Interviewer: The target is small ribosomal subunit protein uS19 from Latilactobacillus sakei subsp. sakei: MSRSLKKGPFADAHLLNKIEAQADSEKKQVIKTWSRRSTIFPSFIGYTIAVYDGRKHVPVFISDDMVGHKLGEFVPTRTFHGHGNDDKKTKAR

The starting binder is a nanobody: QLQLVESGGGLVQAGGSMRLSCAASRNIIYVRMGWHRQAPGKQRELVAKIGIVRINYADSVKGRFTISRDNTKNTVYLQMNSLKVEDTAVYYCAARDYETARNYWGQGTQVTVSS

The two are predicted to dock like this:
């Protein structure tokens, strides 16, 4: 994914507030969020963020290679019929 | 690259007021901004910081100084009231950009409080 918009990537204020609150801490606590649409910023590296999947918060450890992606990309949604896209074995790109 | 330019420093009498400004070279929506100061012979110390949501002050300035931000002007302010001689220092604007995880400093502005 490339950044081509006039505005920068989105990150939810409530998520950033939780990141900011722990910025000075040596031990990071798991951060719960509902913000699947937030972009993973470099400042999130090393945090464990528990992302809501429609039923529960699923912990995700943030590493360098995840930067620029949205949090929801790492936590498939859980619906009554499941998530069909996760069953695909081949992607065109 | 985020560039920070401080302004508003100068000479003021004890008991007086002064407002510092820090203009950023781009938007500061995801940037924690702050003011630090360094008096002669002392270590640089935090004065105030303003994050996306949170504001913090050093105990020595609490109730006298107010930090604020205007994201539409990419500017942060430090209103300093009831100034004391011990507030004399070079004041530096600082930024933590959460989008890049980088820290930035301005060049500083001198504040001198005379008795």
């Amino acid at each position: 994914m490339s950044r081509s918009l006039k505005k920068g990537p989105f990150a939810d204020a409530h998520l950033l507030n939780k990141i900011e609150a722990q910025a000075d801490s040596e031990k990071k606590q798991v951060i719960k969020t509902w913000s699947r649409r937030s972009t993973i910023f470099p400042s999130f590296i090393g945090y464990t963020i528990a992302v809501y999947d429609g039923r529960k918060h699923v912990p995700v450890f943030i590493s360098d290679d995840m930067v620029g992606h949205k949090l929801g990309e790492f936590v498939p949604t859980r619906t009554f019929h499941g998530h069909g896209n996760d069953d695909k074995k081949t992607k065109a790109r | 690259q985020l560039q920070l330019v401080e302004s508003g420093g100068g000479l003021v009498q004890a008991g007086g007021s002064m407002r510092l400004s820090c203009a950023a070279s781009r938007n500061i929506i995801y940037v924690r901004m702050g003011w630090h100061r360094q008096a002669p012979g002392k270590q640089r110390e935090l004065v105030a910081k303003i994050g996306i949501v949170r504001i913090n002050y050093a105990d020595s300035v609490k109730g006298r100084f107010t930090i604020s931000r205007d994201n539409t002007k990419n500017t942060v302010y430090l209103q300093m009231n009831s100034l004391k001689v011990e507030d004399t220092a070079v004041y530096y604007c600082a930024a933590r950009d959460y989008e890049t995880a980088r820290n930035y400093w301005g060049q500083g502005t001198q504040v001198t409080v005379s008795s």

Where do they meet?

Designer: On the target's helical stretches around Ala13 to Ala21 and Pro42 to Phe44, plus nearby loop residues such as Ala11 and Phe41. Numbering runs sequentially along each chain, without an antibody scheme. All structures and binding effects here are computed predictions, not measurements.

Interviewer: What does the opening round, Tyr30Asn/Arg54Tyr/Glu99Arg, do?

Designer: In CDR1, Tyr30 lies against target Ala11, Leu16 and Phe41. CDR2's Arg54 grazes the helix, and CDR3's Glu99 touches target Pro9 and Phe41. Computed binding goes down sharply, with no reliable pose to show which edit is responsible.

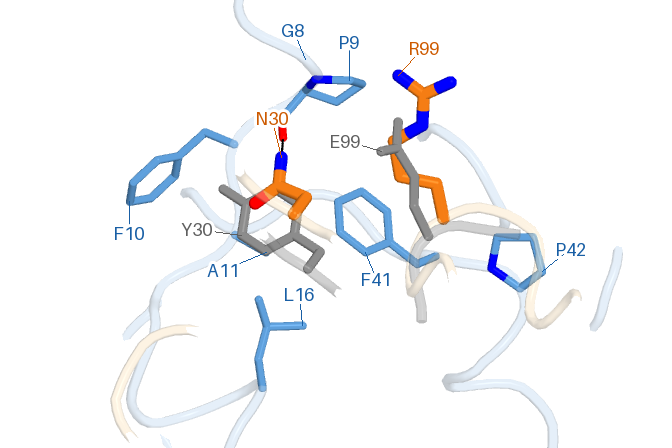
Tyr30Asn and Glu99Arg near target Pro9, Ala11 and Phe41, with old side chains gray, new ones orange and target residues blue. The close-ups each come from a single predicted structure, whose polar contacts are dashed; only those that persist from model to model count as bonds in the text.

Interviewer: And Tyr30Ile alone?

Designer: Besides packing, Tyr30 hydrogen-bonds to the backbone of target Ala11. Predicted affinity falls. The pose is uncertain, but isoleucine probably cannot replace the broad ring and its hydroxyl.

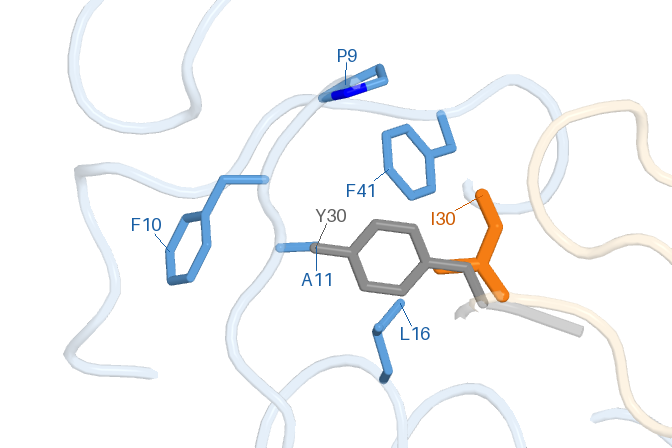
Tyr30Ile beside target Ala11, Leu16 and Phe41.

Interviewer: What about Arg32Glu/Arg54Gly/Tyr98Trp?

Designer: Both arginines skim target Glu20, while Tyr98 rests on Glu20 and Ser43. The modelled interaction gets weaker. No clear pose emerges, though Glu32 might repel the target's nearby Glu20 and Asp24.

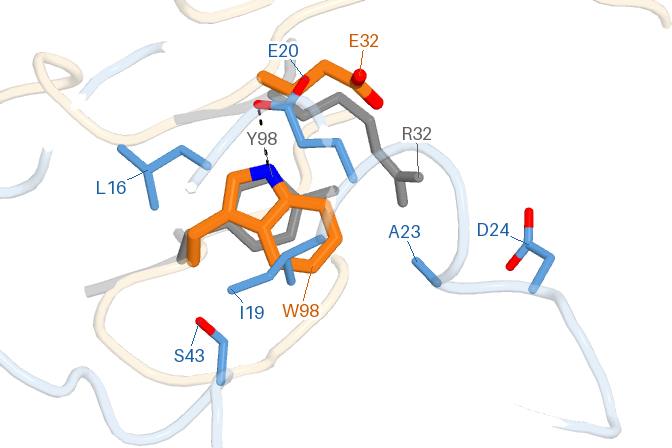
Tyr98Trp and Arg32Glu near target Glu20, Asp24 and Ser43.

Interviewer: How does Gly51Ile/Ile52Asn/Arg54Tyr fare?

Designer: Gly51 and Arg54 only brush the helix; Ile52 touches target Ala13, and its backbone bonds to Glu20. Predicted affinity rises greatly, making this the best design so far.

Ile51 now covers target Leu16 and Glu20, Asn52 hydrogen-bonds to Asn17, and Tyr54 lies along Asn17, Glu20 and Ala21. Binder Val53 loses its packing, but target Glu20 gains salt bridges from Arg32 and Lys49 and a hydrogen bond from Tyr98. A closer fit around the helix probably helps, though no single edit can take the credit.

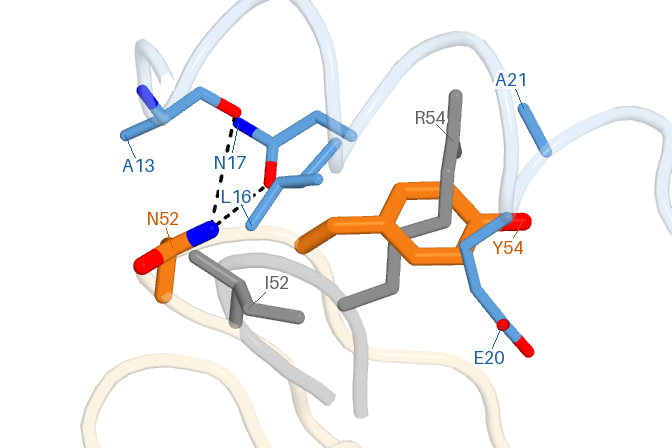
Ile52Asn and Arg54Tyr against target Ala13, Asn17 and Glu20.

Interviewer: From that design, what does Tyr98Thr do?

Designer: Tyr98 contacts target Ile19, Glu20 and Ser43, hydrogen-bonding to Glu20. Computed binding drops steeply, leaving no dependable pose. Threonine is probably too short to span that surface.

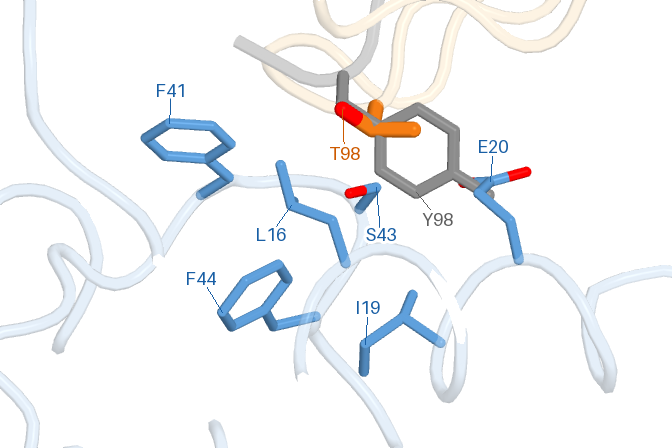
Tyr98Thr near target Ile19, Glu20 and Ser43.

Interviewer: And Tyr98Ser?

Designer: It replaces the same ring over target Ile19 and Glu20. The modelled interaction gets much weaker. Placement is uncertain, but a hydroxyl without tyrosine's reach seems insufficient.

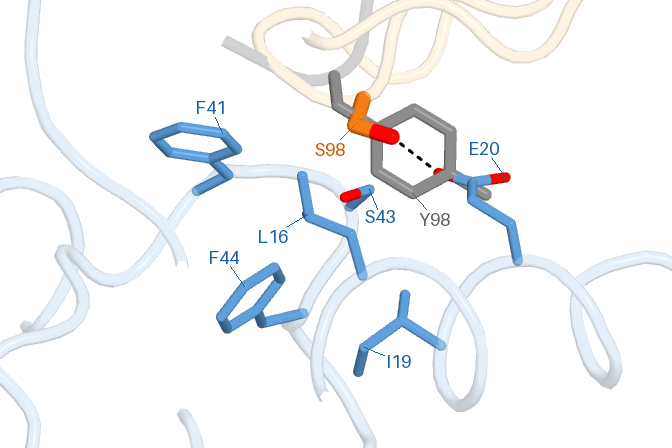
Tyr98Ser near target Ile19, Glu20 and Ser43.

Interviewer: What happens with Arg32His/Tyr98Arg/Glu99Lys?

Designer: Arg32 and Tyr98 both hold target Glu20, and Glu99 meets Pro9 and Phe41. There is a large fall in predicted affinity. Disrupting the bonds around Glu20 is a plausible cause, though no trustworthy pose supports it.

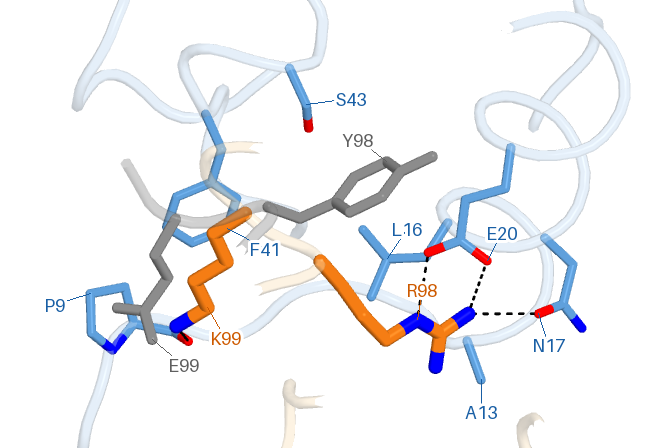
Tyr98Arg and Glu99Lys among target Pro9, Glu20 and Phe41.

Interviewer: What about Ala101Asp?

Designer: Ala101, in CDR3, sits against target Pro42 and Ser43. Computed binding goes up, and the edit is carried forward. Aspartate touches the same residues, so the contacts don't explain the gain. A negative charge can suit the start of a helix, which may matter here.

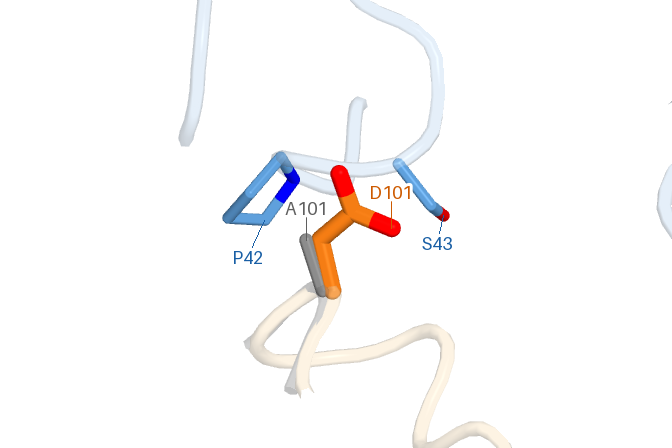
Ala101Asp beside target Pro42 and Ser43.

Interviewer: With that in place, how does Tyr98Leu do?

Designer: Tyr98 now spans target Leu16, Ile19, Glu20 and Ser43, bonding to Glu20's side chain and backbone. Predicted affinity falls sharply. Leucine touches only target Phe41, while binder Arg32 and Lys49 lose their packing against Glu20. Hydrophobic bulk alone apparently cannot hold this region together.

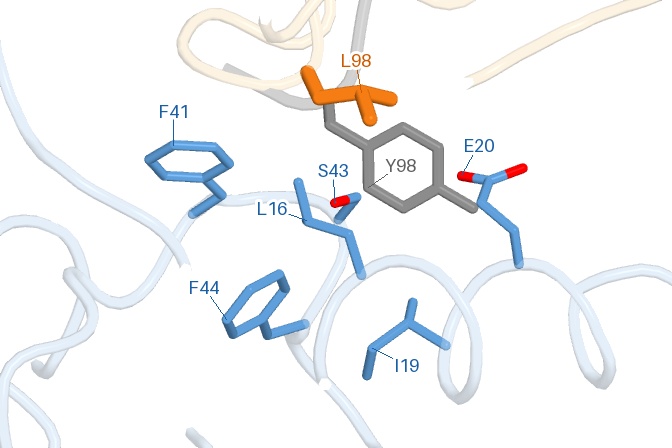
Tyr98Leu near target Leu16, Glu20 and Phe41.

Interviewer: And Tyr30Phe/Tyr54Asn/Glu99Arg?

Designer: Tyr30 bonds to the target backbone at Pro9 and Ala11, Tyr54 covers Asn17, Glu20 and Ala21, and Glu99 touches Phe41. The modelled interaction weakens greatly. Phe30 and Arg99 still pack, but the hydroxyl's bonds vanish, Asn54 hardly reaches target Asn17, and binder Asn52 loses its bond there. These losses probably add up.

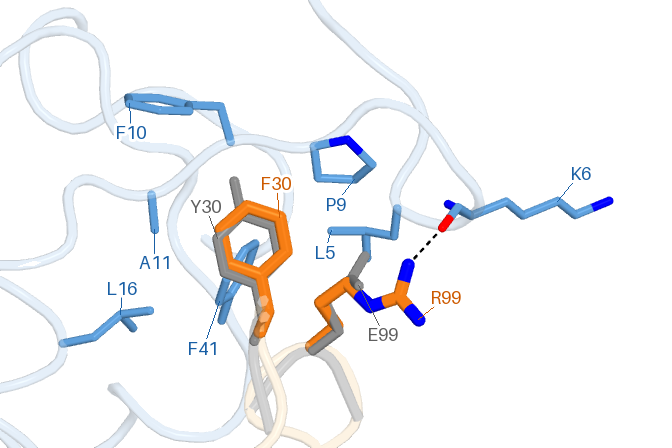
Tyr30Phe and Glu99Arg near target Pro9, Ala11 and Phe41.

Interviewer: What comes of Asn52Thr/Arg96Trp/Glu99Arg?

Designer: Asn52 bonds to target Asn17 and the Ala13 backbone, Arg96 skims Glu20, Ala23 and Ser43, and Glu99 meets Phe41. Computed binding goes far down, without a settled pose. Lost hydrogen bonds or tryptophan's bulk could be responsible.

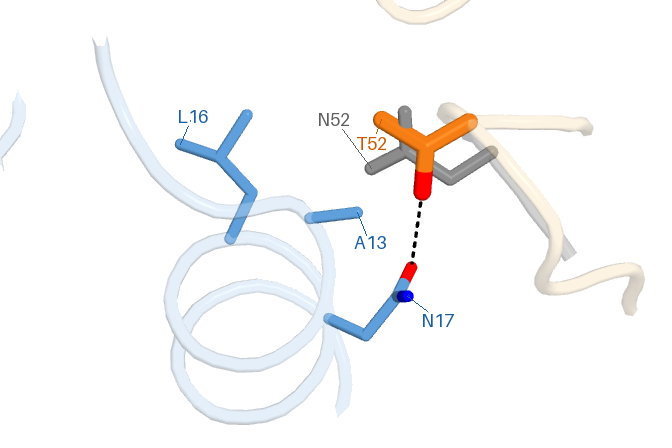
Asn52Thr beside target Ala13, Leu16 and Asn17.

Interviewer: How about Tyr98Asp?

Designer: The tyrosine lies across target Leu16 and Ile19 and bonds to Glu20. Predicted affinity falls a long way. The pose is unresolved, but a short acid probably suits neither those hydrophobic residues nor the glutamate.

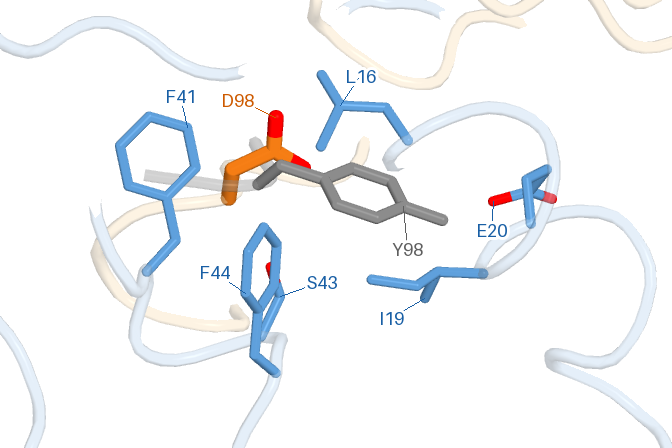
Tyr98Asp, laid onto the earlier design's pose, near target Leu16, Ile19 and Glu20.

Interviewer: And the round with Tyr54Arg/Glu99Ile/Asp101Ala?

Designer: Tyr54 lies along the helix, Glu99 on target Phe41, and Asp101 on Pro42 and Ser43. The modelled interaction becomes far weaker, with no reliable placement. Undoing the helpful Asp101 probably contributes, as may losing the ring at 54.

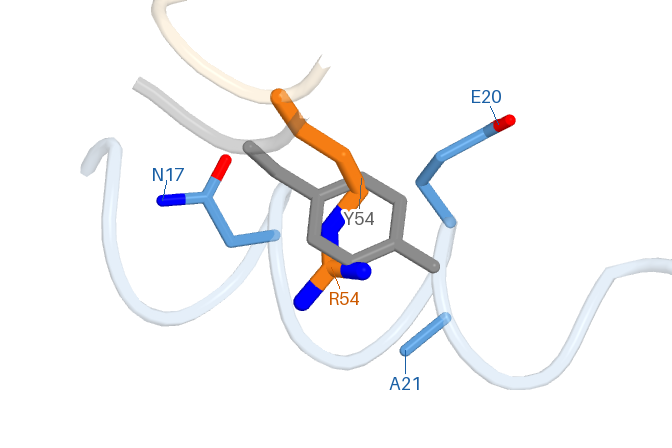
Tyr54Arg beside target Asn17, Glu20 and Ala21.

Interviewer: What does Asn52His/Tyr54Trp/Asp101Ser do?

Designer: Asn52 and Tyr54 both meet target Asn17, while Asp101 touches Pro42 and Ser43. Computed binding goes down heavily. Larger rings might crowd the helix, but the pose is too uncertain to tell.

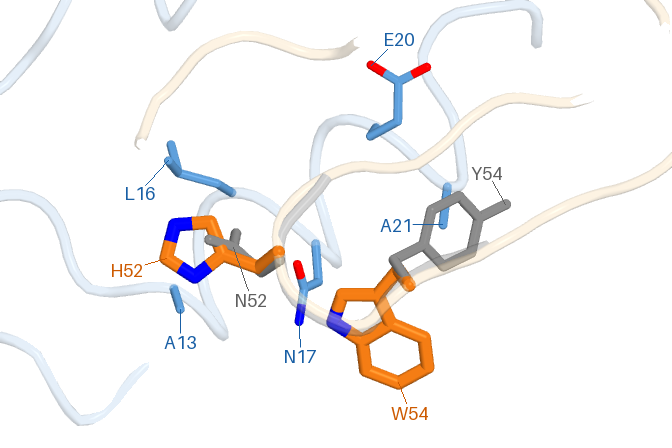
Tyr54Trp and Asn52His, laid onto the earlier design's pose, near target Ala13, Asn17 and Glu20.

Interviewer: What about Glu99Arg by itself?

Designer: Glu99 leans on target Phe41. Predicted affinity is about level, so the best design so far keeps glutamate. Arginine makes the same contact, although binder Tyr30 loses its bond to target Pro9. Charge seems unimportant here, suggesting that the earlier combinations containing this edit suffered mainly from their other changes.

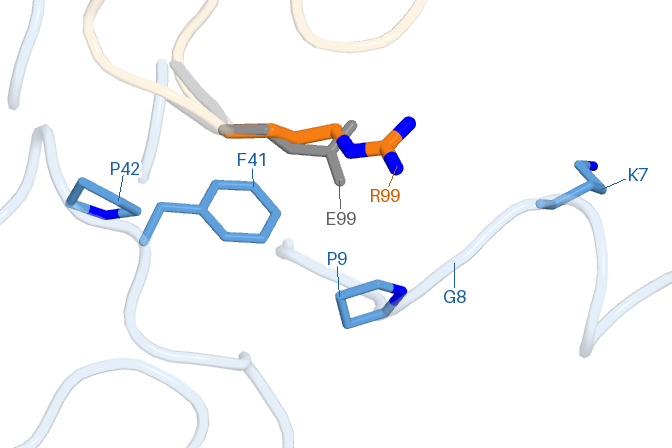
Glu99Arg near target Pro9, Phe41 and Pro42.

Interviewer: And Val53Asp?

Designer: Val53, in CDR2, scarcely reaches target Asn17. The modelled interaction gets stronger, and this becomes the best design so far. Aspartate hydrogen-bonds to Asn17, probably giving that amide a partner valine could not provide.

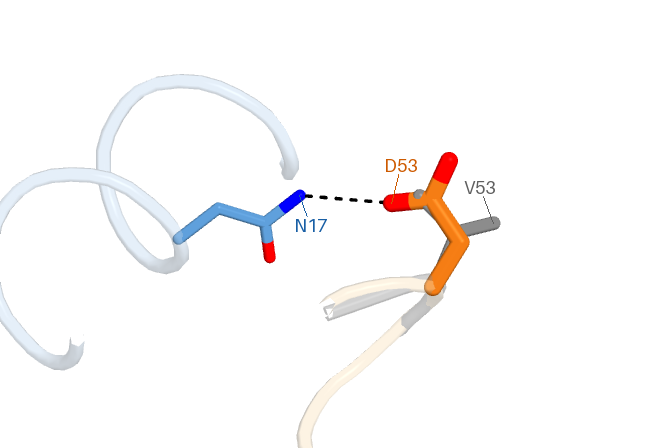
Val53Asp beside target Asn17.

Interviewer: From there, what does Arg32Gly/Tyr54Gly/Tyr98Thr do?

Designer: All three old side chains press against target Glu20. Computed binding drops greatly. Gly32 has no lasting contact, Gly54 just grazes target Asn17, and Thr98 keeps only its backbone bond to Ser43. New contacts, including a salt bridge from binder Arg96 to Glu20, apparently cannot replace the lost packing.

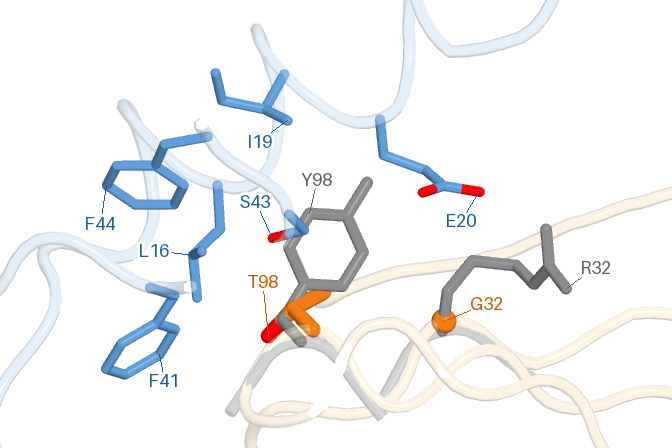
Tyr98Thr and Arg32Gly near target Ile19, Glu20 and Ser43.

Interviewer: How does Tyr30Arg fare?

Designer: Tyr30 nestles against target Phe10, Ala11, Leu16 and Phe41, bonding to Ala11's backbone. Predicted affinity falls. Arginine bonds to the target backbone at Lys7 and Pro9 instead, and retains packing only with Leu16 and Phe41. The ring probably fits this hydrophobic patch better.

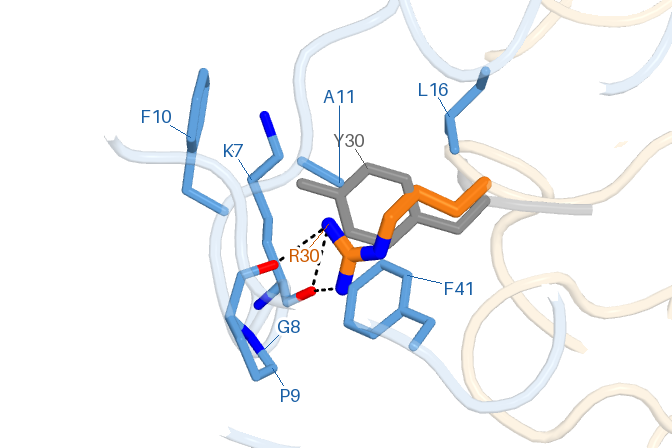
Tyr30Arg among target Lys7, Pro9, Leu16 and Phe41.

Interviewer: And Tyr54Arg alone?

Designer: Tyr54 covers target Asn17, Glu20 and Ala21. The modelled interaction gets much weaker. Arginine reaches the same residues, but binder Tyr98 loses its bond to Glu20's backbone. The contacts explain this only partly; a rigid ring may support the arrangement better than a flexible chain.

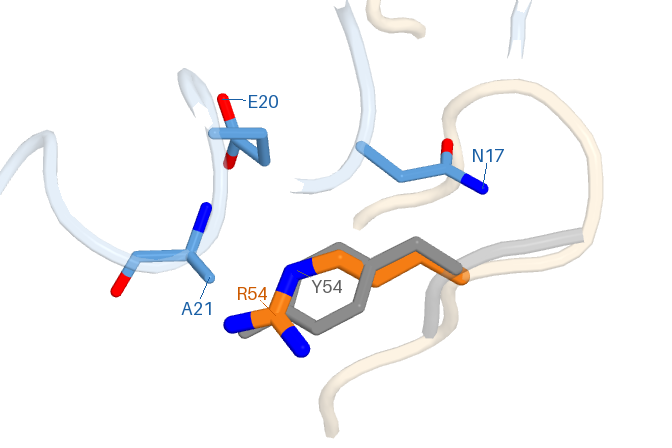
Tyr54Arg against target Asn17, Glu20 and Ala21.

Interviewer: Which design comes out best overall?

Designer: The one carrying Gly51Ile/Ile52Asn/Val53Asp/Arg54Tyr/Ala101Asp, with predicted affinity far above the start: QLQLVESGGGLVQAGGSMRLSCAASRNIIYVRMGWHRQAPGKQRELVAKIINDYINYADSVKGRFTISRDNTKNTVYLQMNSLKVEDTAVYYCAARDYETDRNYWGQGTQVTVSS

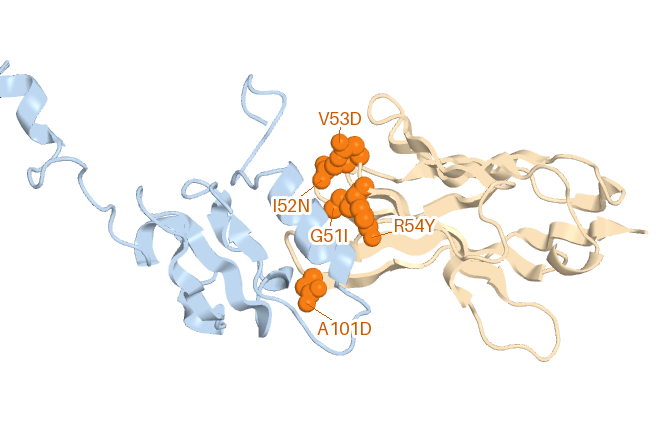
The final complex, with the target pale blue, the binder pale orange and side chains that differ from the start as orange spheres.

Interviewer: What does this target want from a binder?

Designer: The predictions favor surrounding target Glu20 with the binder's positive Arg32 and Lys49, hydrophobic Ile51, and tyrosines at 54 and 98. They also favor Tyr30, whose ring covers the target's Leu16 and Phe41 patch while its hydroxyl reaches the backbone. Small polar side chains complete the interface: Asn52 and Asp53 for target Asn17, and Asp101 beside target Pro42 and Ser43.

Binder position 99 accepts either glutamate or arginine. The main thing to avoid is replacing those tyrosines, particularly with short or aliphatic side chains at 98, or arginine at 30 or 54. Every single edit tried at those tyrosines lowers computed binding.